The target is a DUF6173 family protein from Paracoccus, possibly a single domain of it.

Target sequence: MPAISPDKAICAEAEQAAMLYAAEEVFNHILGRVKAFQAQLPEDHELGLQLADMGAGQALHVRGMSYKNPNIIEFSGMLNGAQQVLIIQHISQLSFLLIAVPPPADQKPYRIGFGADL

Starting minibinder: NNKMKKMMLMMLIMMYMMLEMKYVKKFEKAKAKLLKLRAKRARGGGGGEGGEEIEKKIRKILNKIYRIYKKWQAASEILYKLIMKLKKLMQ

The predicted pose of the binder on its target:
């Protein structure tokens, strides 16, 4: 019997930390992906988010992201550039596209990560 | 064809044993980093911005340890199943 098994006490602690701070970990991953995607956007476009349940042609113009441990992610912004919305999801329900969209009429393209809330 | 099946299982078993050992090595490296961070926390006291930075690093390393453990666990489960298949063929 090889003595190469991971330490059970540390594994249990690691599992508990993974569960308690899961939303934070997912948020940090998504934020990294958002920053990378934004870096490749055309200068006249901004980040749109399209949930799997949204109808074709609908997108959230993302203005903010937040999380609440253990399992909640939130996205705020304007649906189709007009209607203020807040999306609240459990991290197990996340399924969405990052897309390039034109900014709302008479507005400059928005970039997440240049505010004091990040 | 039974002979070829046994040889293929032995090769897969060896491959998954090596994979399991790889994840144990990664686990031990991450564990060593965790223990260093805990010792630093104990020596420095947990107050202020320095304490919060150490706590964030501890959370990150614990998450990494969990991911390594899940990969080890998956490899170990497959290895067990392959060994049981080989035992059955060698009867």
């Amino acid at each position: 019997m090889p003595a190469i098994s991971p330490d059970k006490a540390i594994c249990a602690e690691a599992e508990q930390a993974a569960m308690l701070y899961a939303a934070e970990e997912v948020f940090n991953h998504i934020l990294g992906r958002v920053k990378a995607f934004q870096a490749q956007l055309p200068e006249d476009h901004e980040l749109g988010l399209q949930l799997a349940d949204m109808g074709a042609g609908q997108a959230l113009h993302v203005r903010g992201m937040s999380y609440k441990n253990p399992n909640i992610i939130e996205f705020s912004g304007m649906l189709n550039g007009a209607q203020q919305v807040l999306i609240i999801q459990h991290i197990s329900q996340l399924s969405f596209l990052l897309i390039a969209v034109p900014p709302p009429a008479d507005q400059k393209p928005y970039r997440i990560g240049f505010g004091a809330d990040l | 064809n039974n002979k070829m099946k046994k040889m293929m299982l032995m090769m897969l078993i060896m491959m998954y044993m090596m994979l399991e050992m790889k994840y144990v090595k990664k686990f031990e490296k991450a564990k060593a980093k965790l223990l260093k961070l805990r010792a630093k926390r104990a020596r420095g006291g947990g107050g202020g911005e320095g304490g919060e930075e150490i706590e964030k690093k501890i959370r990150k390393i614990l998450n990494k340890i969990y991911r390594i453990y899940k990969k080890w666990q998956a490899a170990s489960e497959i290895l067990y199943k392959l060994i049981m298949k080989l035992k059955k063929l060698m009867q």

All structures and binding outcomes described here were computed, not measured.

## Mutant 1

With the binder replacements Glu20Leu and Tyr69His, this mutant came out ahead of the starting design in the prediction. In the binder's first helix, Glu20 had made no lasting contact, whereas leucine grazed target Ala3. In the second helix, His69 lay against target Pro6 and Cys11, as tyrosine had. Such small differences did not explain the gain. The mutant became the parent, the design on which further replacements were made.

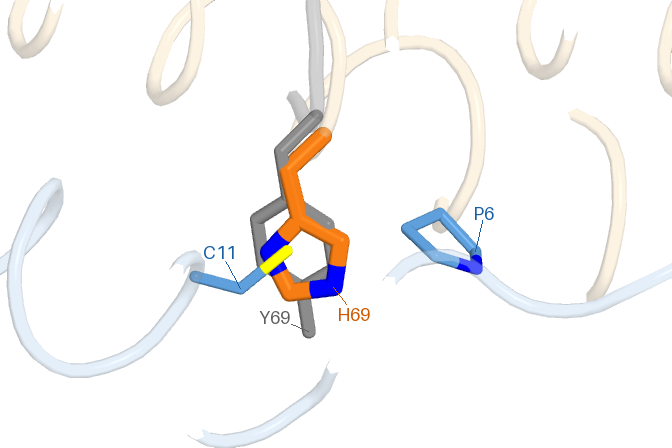
Tyr69His beside target Pro6 and Cys11, with the old side chain gray, the new one orange and target residues blue. Only one of the repeated predictions is pictured each time, with dashes for its possible hydrogen bonds; a bond that most other predictions lack is treated as absent in the text.

## Mutant 2

Arg59Met and Leu62Met, both in the second helix, reduced predicted binding, so the parent was kept. Arg59 had rested against target Tyr21 and formed a salt bridge with target Glu24. Methionine reached Tyr21 and Ala17 but had no charge to offer Glu24, and binder Arg67 also lost its bridge to target Glu25. Since Met62 kept leucine's contacts with target Glu13, Ala14 and Ala17, the lost charge pairs were the likelier cause.

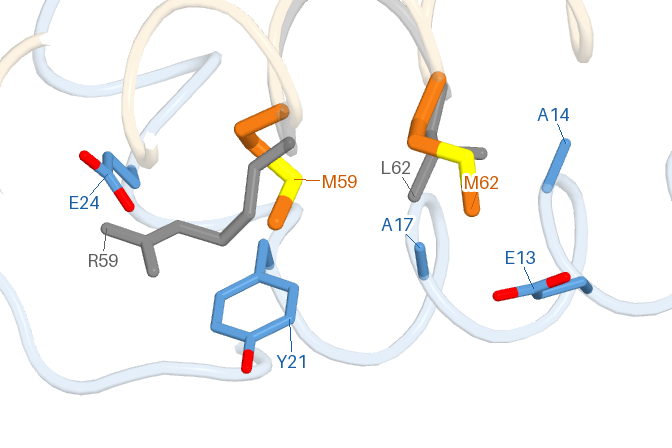
Arg59Met and Leu62Met with target Glu13, Ala14, Ala17, Tyr21 and Glu24.

## Mutant 3

Pairing Arg59Tyr with Leu62Met put the mutant far behind the parent in the prediction, and it was dropped. The binder could not be placed reliably, leaving no new contacts to interpret. Only position 59 differed from the previous mutant, suggesting that a rigid ring suited this site even less than flexible methionine.

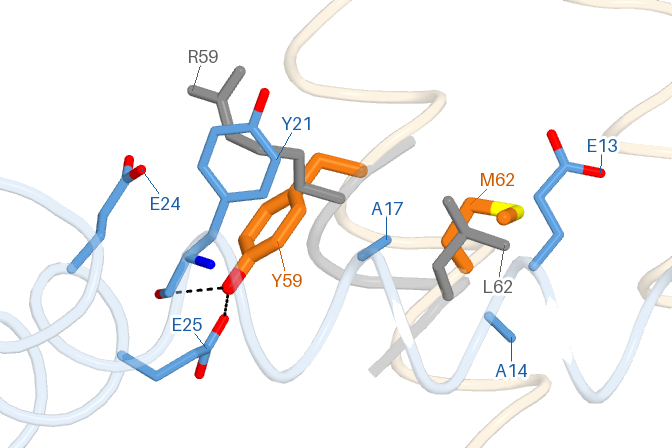
Arg59Tyr and Leu62Met with target Glu13, Ala14, Ala17, Tyr21, Glu24 and Glu25.

## Mutant 4

Predicted binding fell sharply with Val24Asp and Phe27Asn in the first helix, and the parent stayed. Val24 had touched target Ile4, while Phe27 had covered target Pro6, Asp7, Ile10 and Cys11. The mutant gave no trustworthy binding arrangement. Polar groups are costly to bury, which may have made this pair unsuited to a largely nonpolar patch.

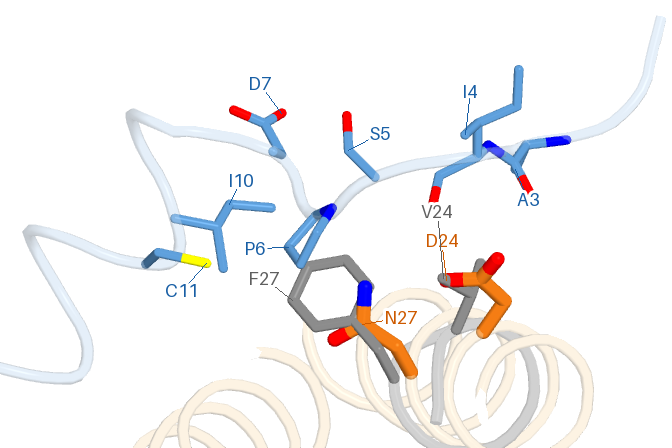
Val24Asp and Phe27Asn with target Ala3 through Asp7, Ile10 and Cys11.

## Mutant 5

Val24Ala with Phe27Tyr left predicted binding essentially unchanged and was not carried forward. The smaller Ala24 only brushed target Ala3 and Ile4. Tyr27 stayed against target Pro6 and Asp7 and hydrogen-bonded to the Asp7 backbone, but gave up Ile10 and Cys11. Binder Lys31 also lost its salt bridge to Asp7. The new bond may have offset these losses.

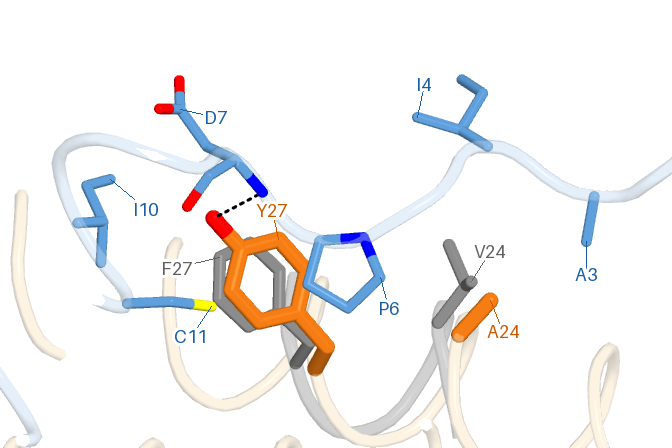
Val24Ala and Phe27Tyr with target Ala3, Ile4, Pro6, Asp7, Ile10 and Cys11.

## Mutant 6

The mutant carrying Val24Ala and Leu34Tyr was about level with the parent in the prediction and was set aside. Ala24 lost hold of target Ile4. Further along the first helix, Leu34 had only skimmed target Ile10, whereas tyrosine lay against Ile10 and Glu13 and hydrogen-bonded to the latter. Meanwhile, binder Phe27 lost Ile10 and binder Arg38 lost its salt bridge to Glu13, so tyrosine seemed to take over existing contacts.

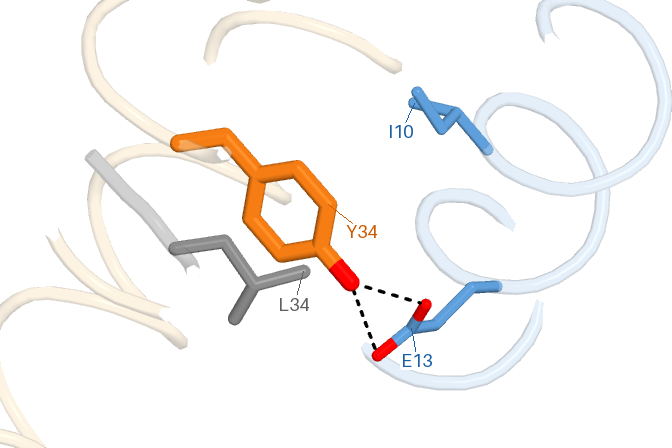
Leu34Tyr with target Ile10 and Glu13.

## Mutant 7

Met17Gln and Val24Thr, both in the first helix, made little difference to predicted binding, and the parent remained. Met17's faint contact with target Met1 disappeared, as did position 24's contact with target Ile4 and binder Phe27's with target Ile10. Apparently none was essential in this parent.

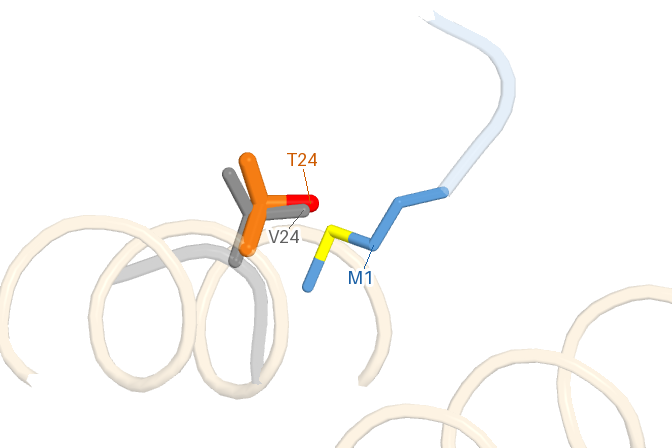
Val24Thr with target Met1, the old binder overlaid on the new pose.

## Mutant 8

With Arg38Trp and Arg59Val, the mutant came out behind in the prediction and was discarded. Trp38 leaned on target Ile10 and Val59 still touched target Tyr21, but the arginines' salt bridges to target Glu13 and Glu24 were gone. A new hydrogen bond from binder Asn63 to target Glu25 apparently did not compensate. This acidic helix seemed to prefer positively charged partners.

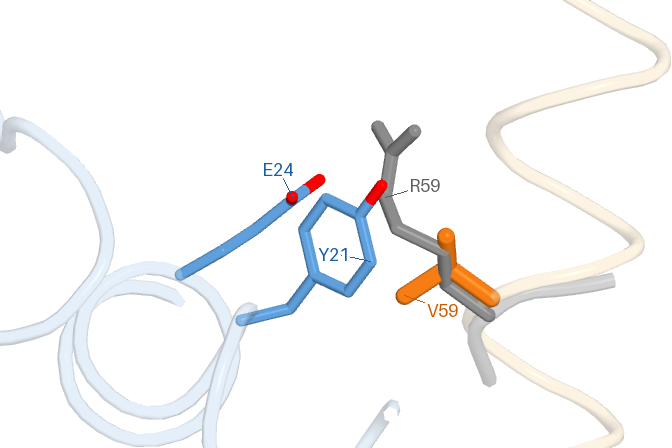
Arg59Val with target Tyr21 and Glu24.

## Mutant 9

Predicted binding held roughly steady with Leu62His and Tyr66Phe in the second helix, so the parent was retained. His62 kept target Ala14 and Ala17 but lost Glu13, and binder Asn63 again hydrogen-bonded to target Glu25. Phe66 matched tyrosine's contacts with target Ala14, Glu15 and Ala18, suggesting that the hydroxyl had contributed little.

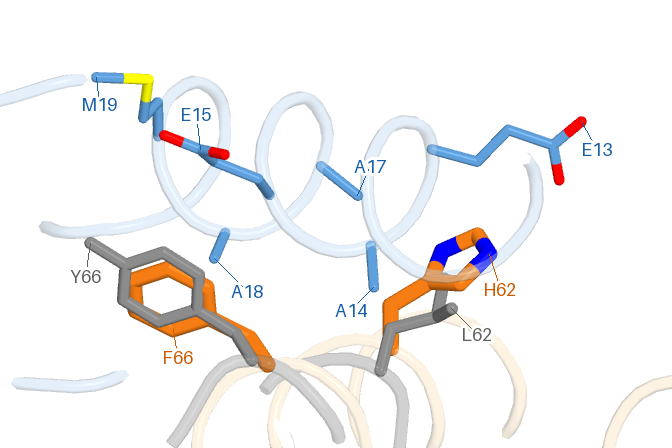
Leu62His and Tyr66Phe with target Glu13, Ala14, Glu15, Ala17, Ala18 and Met19.

## Mutant 10

Phe27Ile and Asn63Phe improved predicted binding, making this mutant the new parent. Ile27 retained only target Pro6 from phenylalanine's broad patch. In the second helix, Asn63 had touched just target Glu25, whereas Phe63 also spread over Ala18 and Tyr21. Alanine's small side chain leaves room for a ring, so this was a plausible source of the gain, though neither replacement was tested alone. Elsewhere, binder Met21, Val24 and Arg59 gained close contact with target Pro2, Pro6 and Glu24, respectively, while binder Ile65 lost target Ile10.

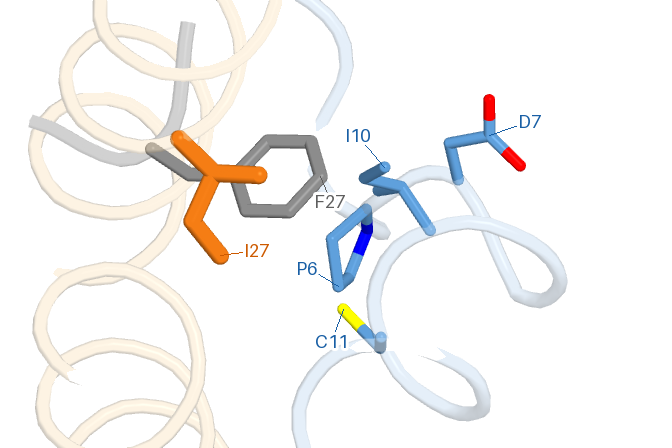
Phe27Ile with target Pro6, Asp7, Ile10 and Cys11.

## Mutant 11

Val24Thr with Phe63Lys fell behind the new parent in the prediction and was not kept. Thr24 preserved valine's contacts with target Ala3 through Pro6 and added a hydrogen bond to the Ile4 backbone. Lys63 formed a salt bridge with target Glu25 but abandoned Ala18 and Tyr21. Because Thr24 had been tolerated earlier, the missing ring was the stronger suspect: a charge pair here seemed a poor exchange for nonpolar coverage.

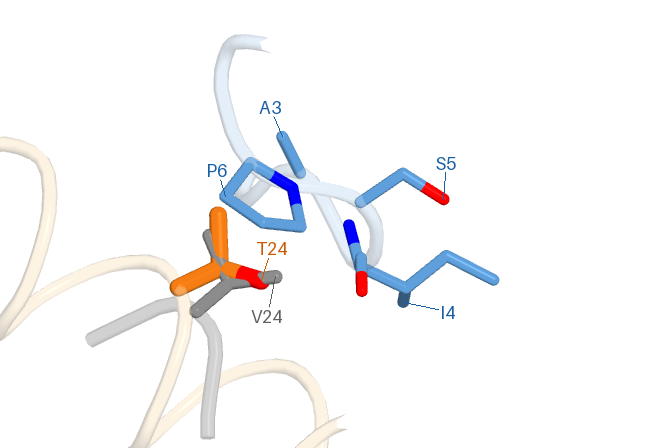
Val24Thr with target Ala3, Ile4, Ser5 and Pro6.

## Mutant 12

Predicted binding was reduced by Phe63Pro and His69Tyr, leaving the parent in place. Tyr69 added target Pro6 to histidine's contact with Cys11, but Pro63 lost target Ala18 and Tyr21 and scarcely reached Glu25. Proline also lacks the backbone hydrogen that a helix uses for bonding, so it may have strained the second helix.

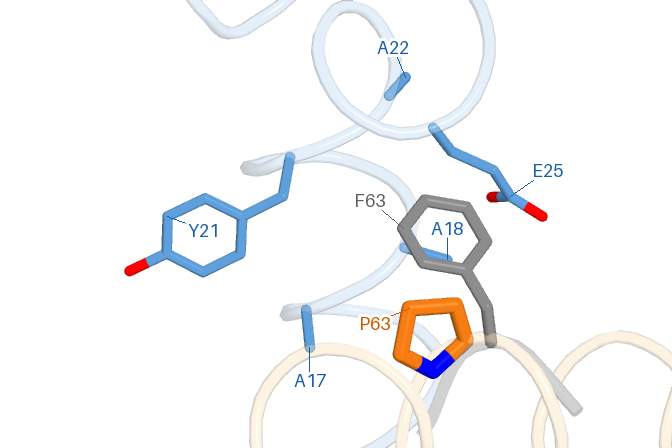
Phe63Pro with target Ala17, Ala18, Tyr21, Ala22 and Glu25.

## Mutant 13

The combination of Arg38Asn and Trp72Met came out behind in the prediction and was dropped. Asn38 could not maintain arginine's salt bridge to target Glu13. In the second helix, Trp72 had lain along target Ile4, Ser5 and Pro6 and hydrogen-bonded to the Ile4 backbone. Methionine, lacking the broad ring and its hydrogen-bond donor, kept only Pro6. Binder Val24 also lost Ser5 and Pro6. Either replacement could have caused the decline.

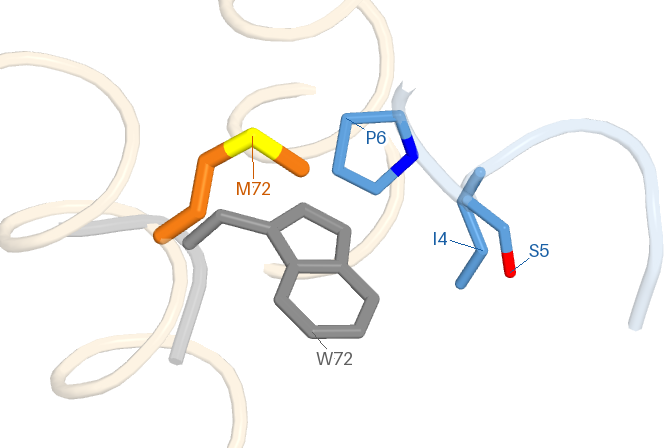
Trp72Met with target Ile4, Ser5 and Pro6.

## Mutant 14

Glu49Lys and Ile83Val brought no clear change in predicted binding, and the parent stood. Neither second-helix position made sustained contact with the target before or after, which probably explained why even a charge reversal mattered little.

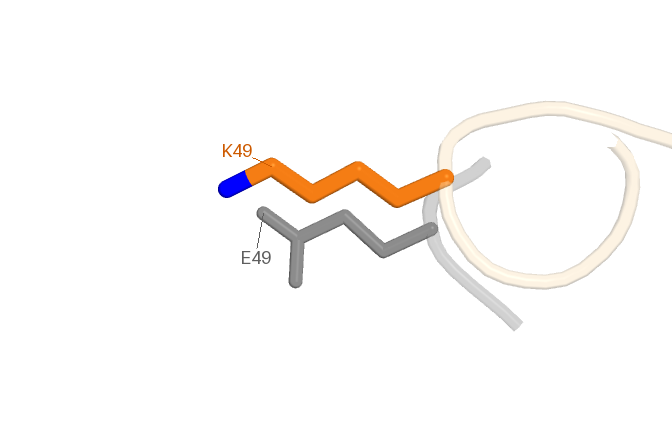
Glu49Lys, with no target residue near enough to be drawn.

## Mutant 15

With Leu34Ile and Tyr66Asn, the mutant came out ahead in the prediction and became the parent. Ile34 touched target Ile10 more lightly than leucine had, and Asn66 kept target Ala14 and Ala18 while losing Glu15. Binder Ile27 and Ile65, however, both gained contact with target Cys11. The helices may have settled more favorably, but the contacts at the replaced positions did not themselves explain the improvement.

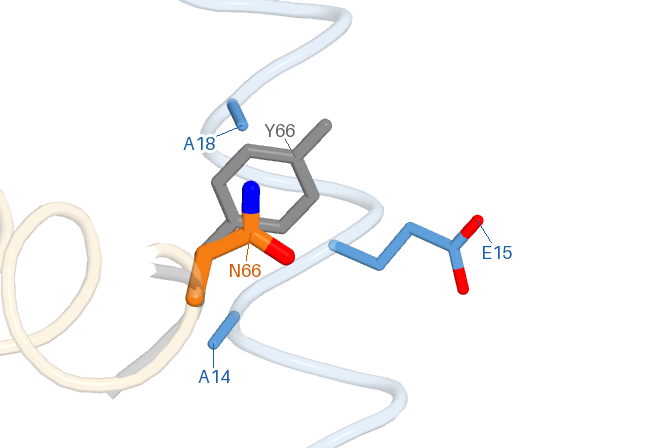
Tyr66Asn with target Ala14, Glu15 and Ala18.

## Mutant 16

Phe63Tyr and Asn66Asp greatly reduced predicted binding, and the parent was kept. The binder adopted a different pose, in which neither position held onto the target, forfeiting the contacts with target Ala14, Ala18, Tyr21 and Glu25. Aspartate may have been repelled by the acidic target helix, or tyrosine's hydroxyl may have fitted poorly; the two effects could not be separated.

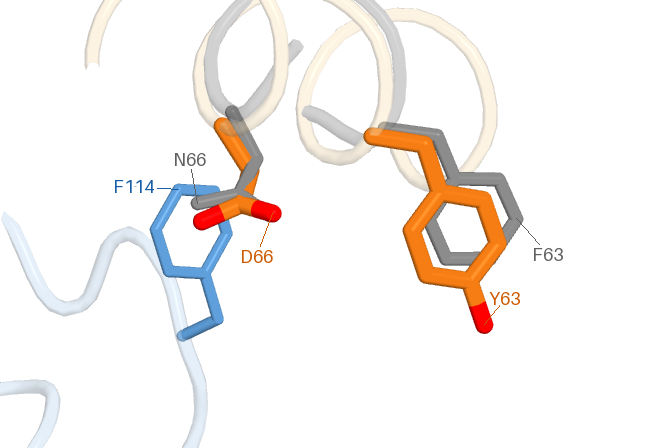
Phe63Tyr and Asn66Asp with target Phe114, the old binder overlaid on the new pose.

## The final design

Mutant 15 was the best overall, far ahead of the starting design in predicted binding and with a confidently modelled interface. It carried Glu20Leu, Phe27Ile, Leu34Ile, Asn63Phe, Tyr66Asn and Tyr69His.

Final sequence: NNKMKKMMLMMLIMMYMMLLMKYVKKIEKAKAKILKLRAKRARGGGGGEGGEEIEKKIRKILFKINRIHKKWQAASEILYKLIMKLKKLMQ

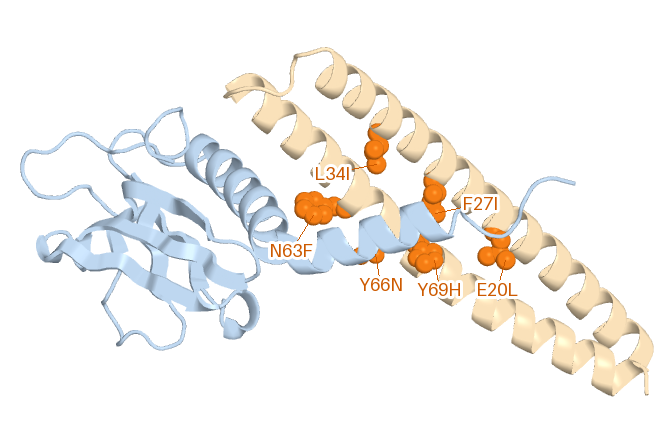
The final complex, with the target pale blue, the binder pale orange and side chains that differ from the start as orange spheres.

The predictions favored a binder that covered the target's N-terminal loop and the helix following it. Against the loop and nearby Cys11, they favored largely nonpolar side chains at binder positions 21, 24, 27 and 65, with His69 beside Cys11 and Trp72 supplying both a broad ring and a backbone hydrogen bond. Over target Ala14, Ala17, Ala18 and Tyr21, the preferred set was Leu62, Phe63 and a neutral residue at 66, where asparagine sufficed.

Around these contacts, binder Lys31, Arg38, Arg59 and Arg67 paired with target Asp7, Glu13, Glu24 and Glu25, respectively. Arg59 had the most support, as every mutant lacking it fell behind, while binder Glu28 remained a possible liability beside the like-charged Asp7. Although replacements always came in pairs, the predictions argued against removing Arg38, Arg59, Phe63 or Trp72, placing proline at 63, or introducing aspartate at 24 or 66 together with a more polar neighbor.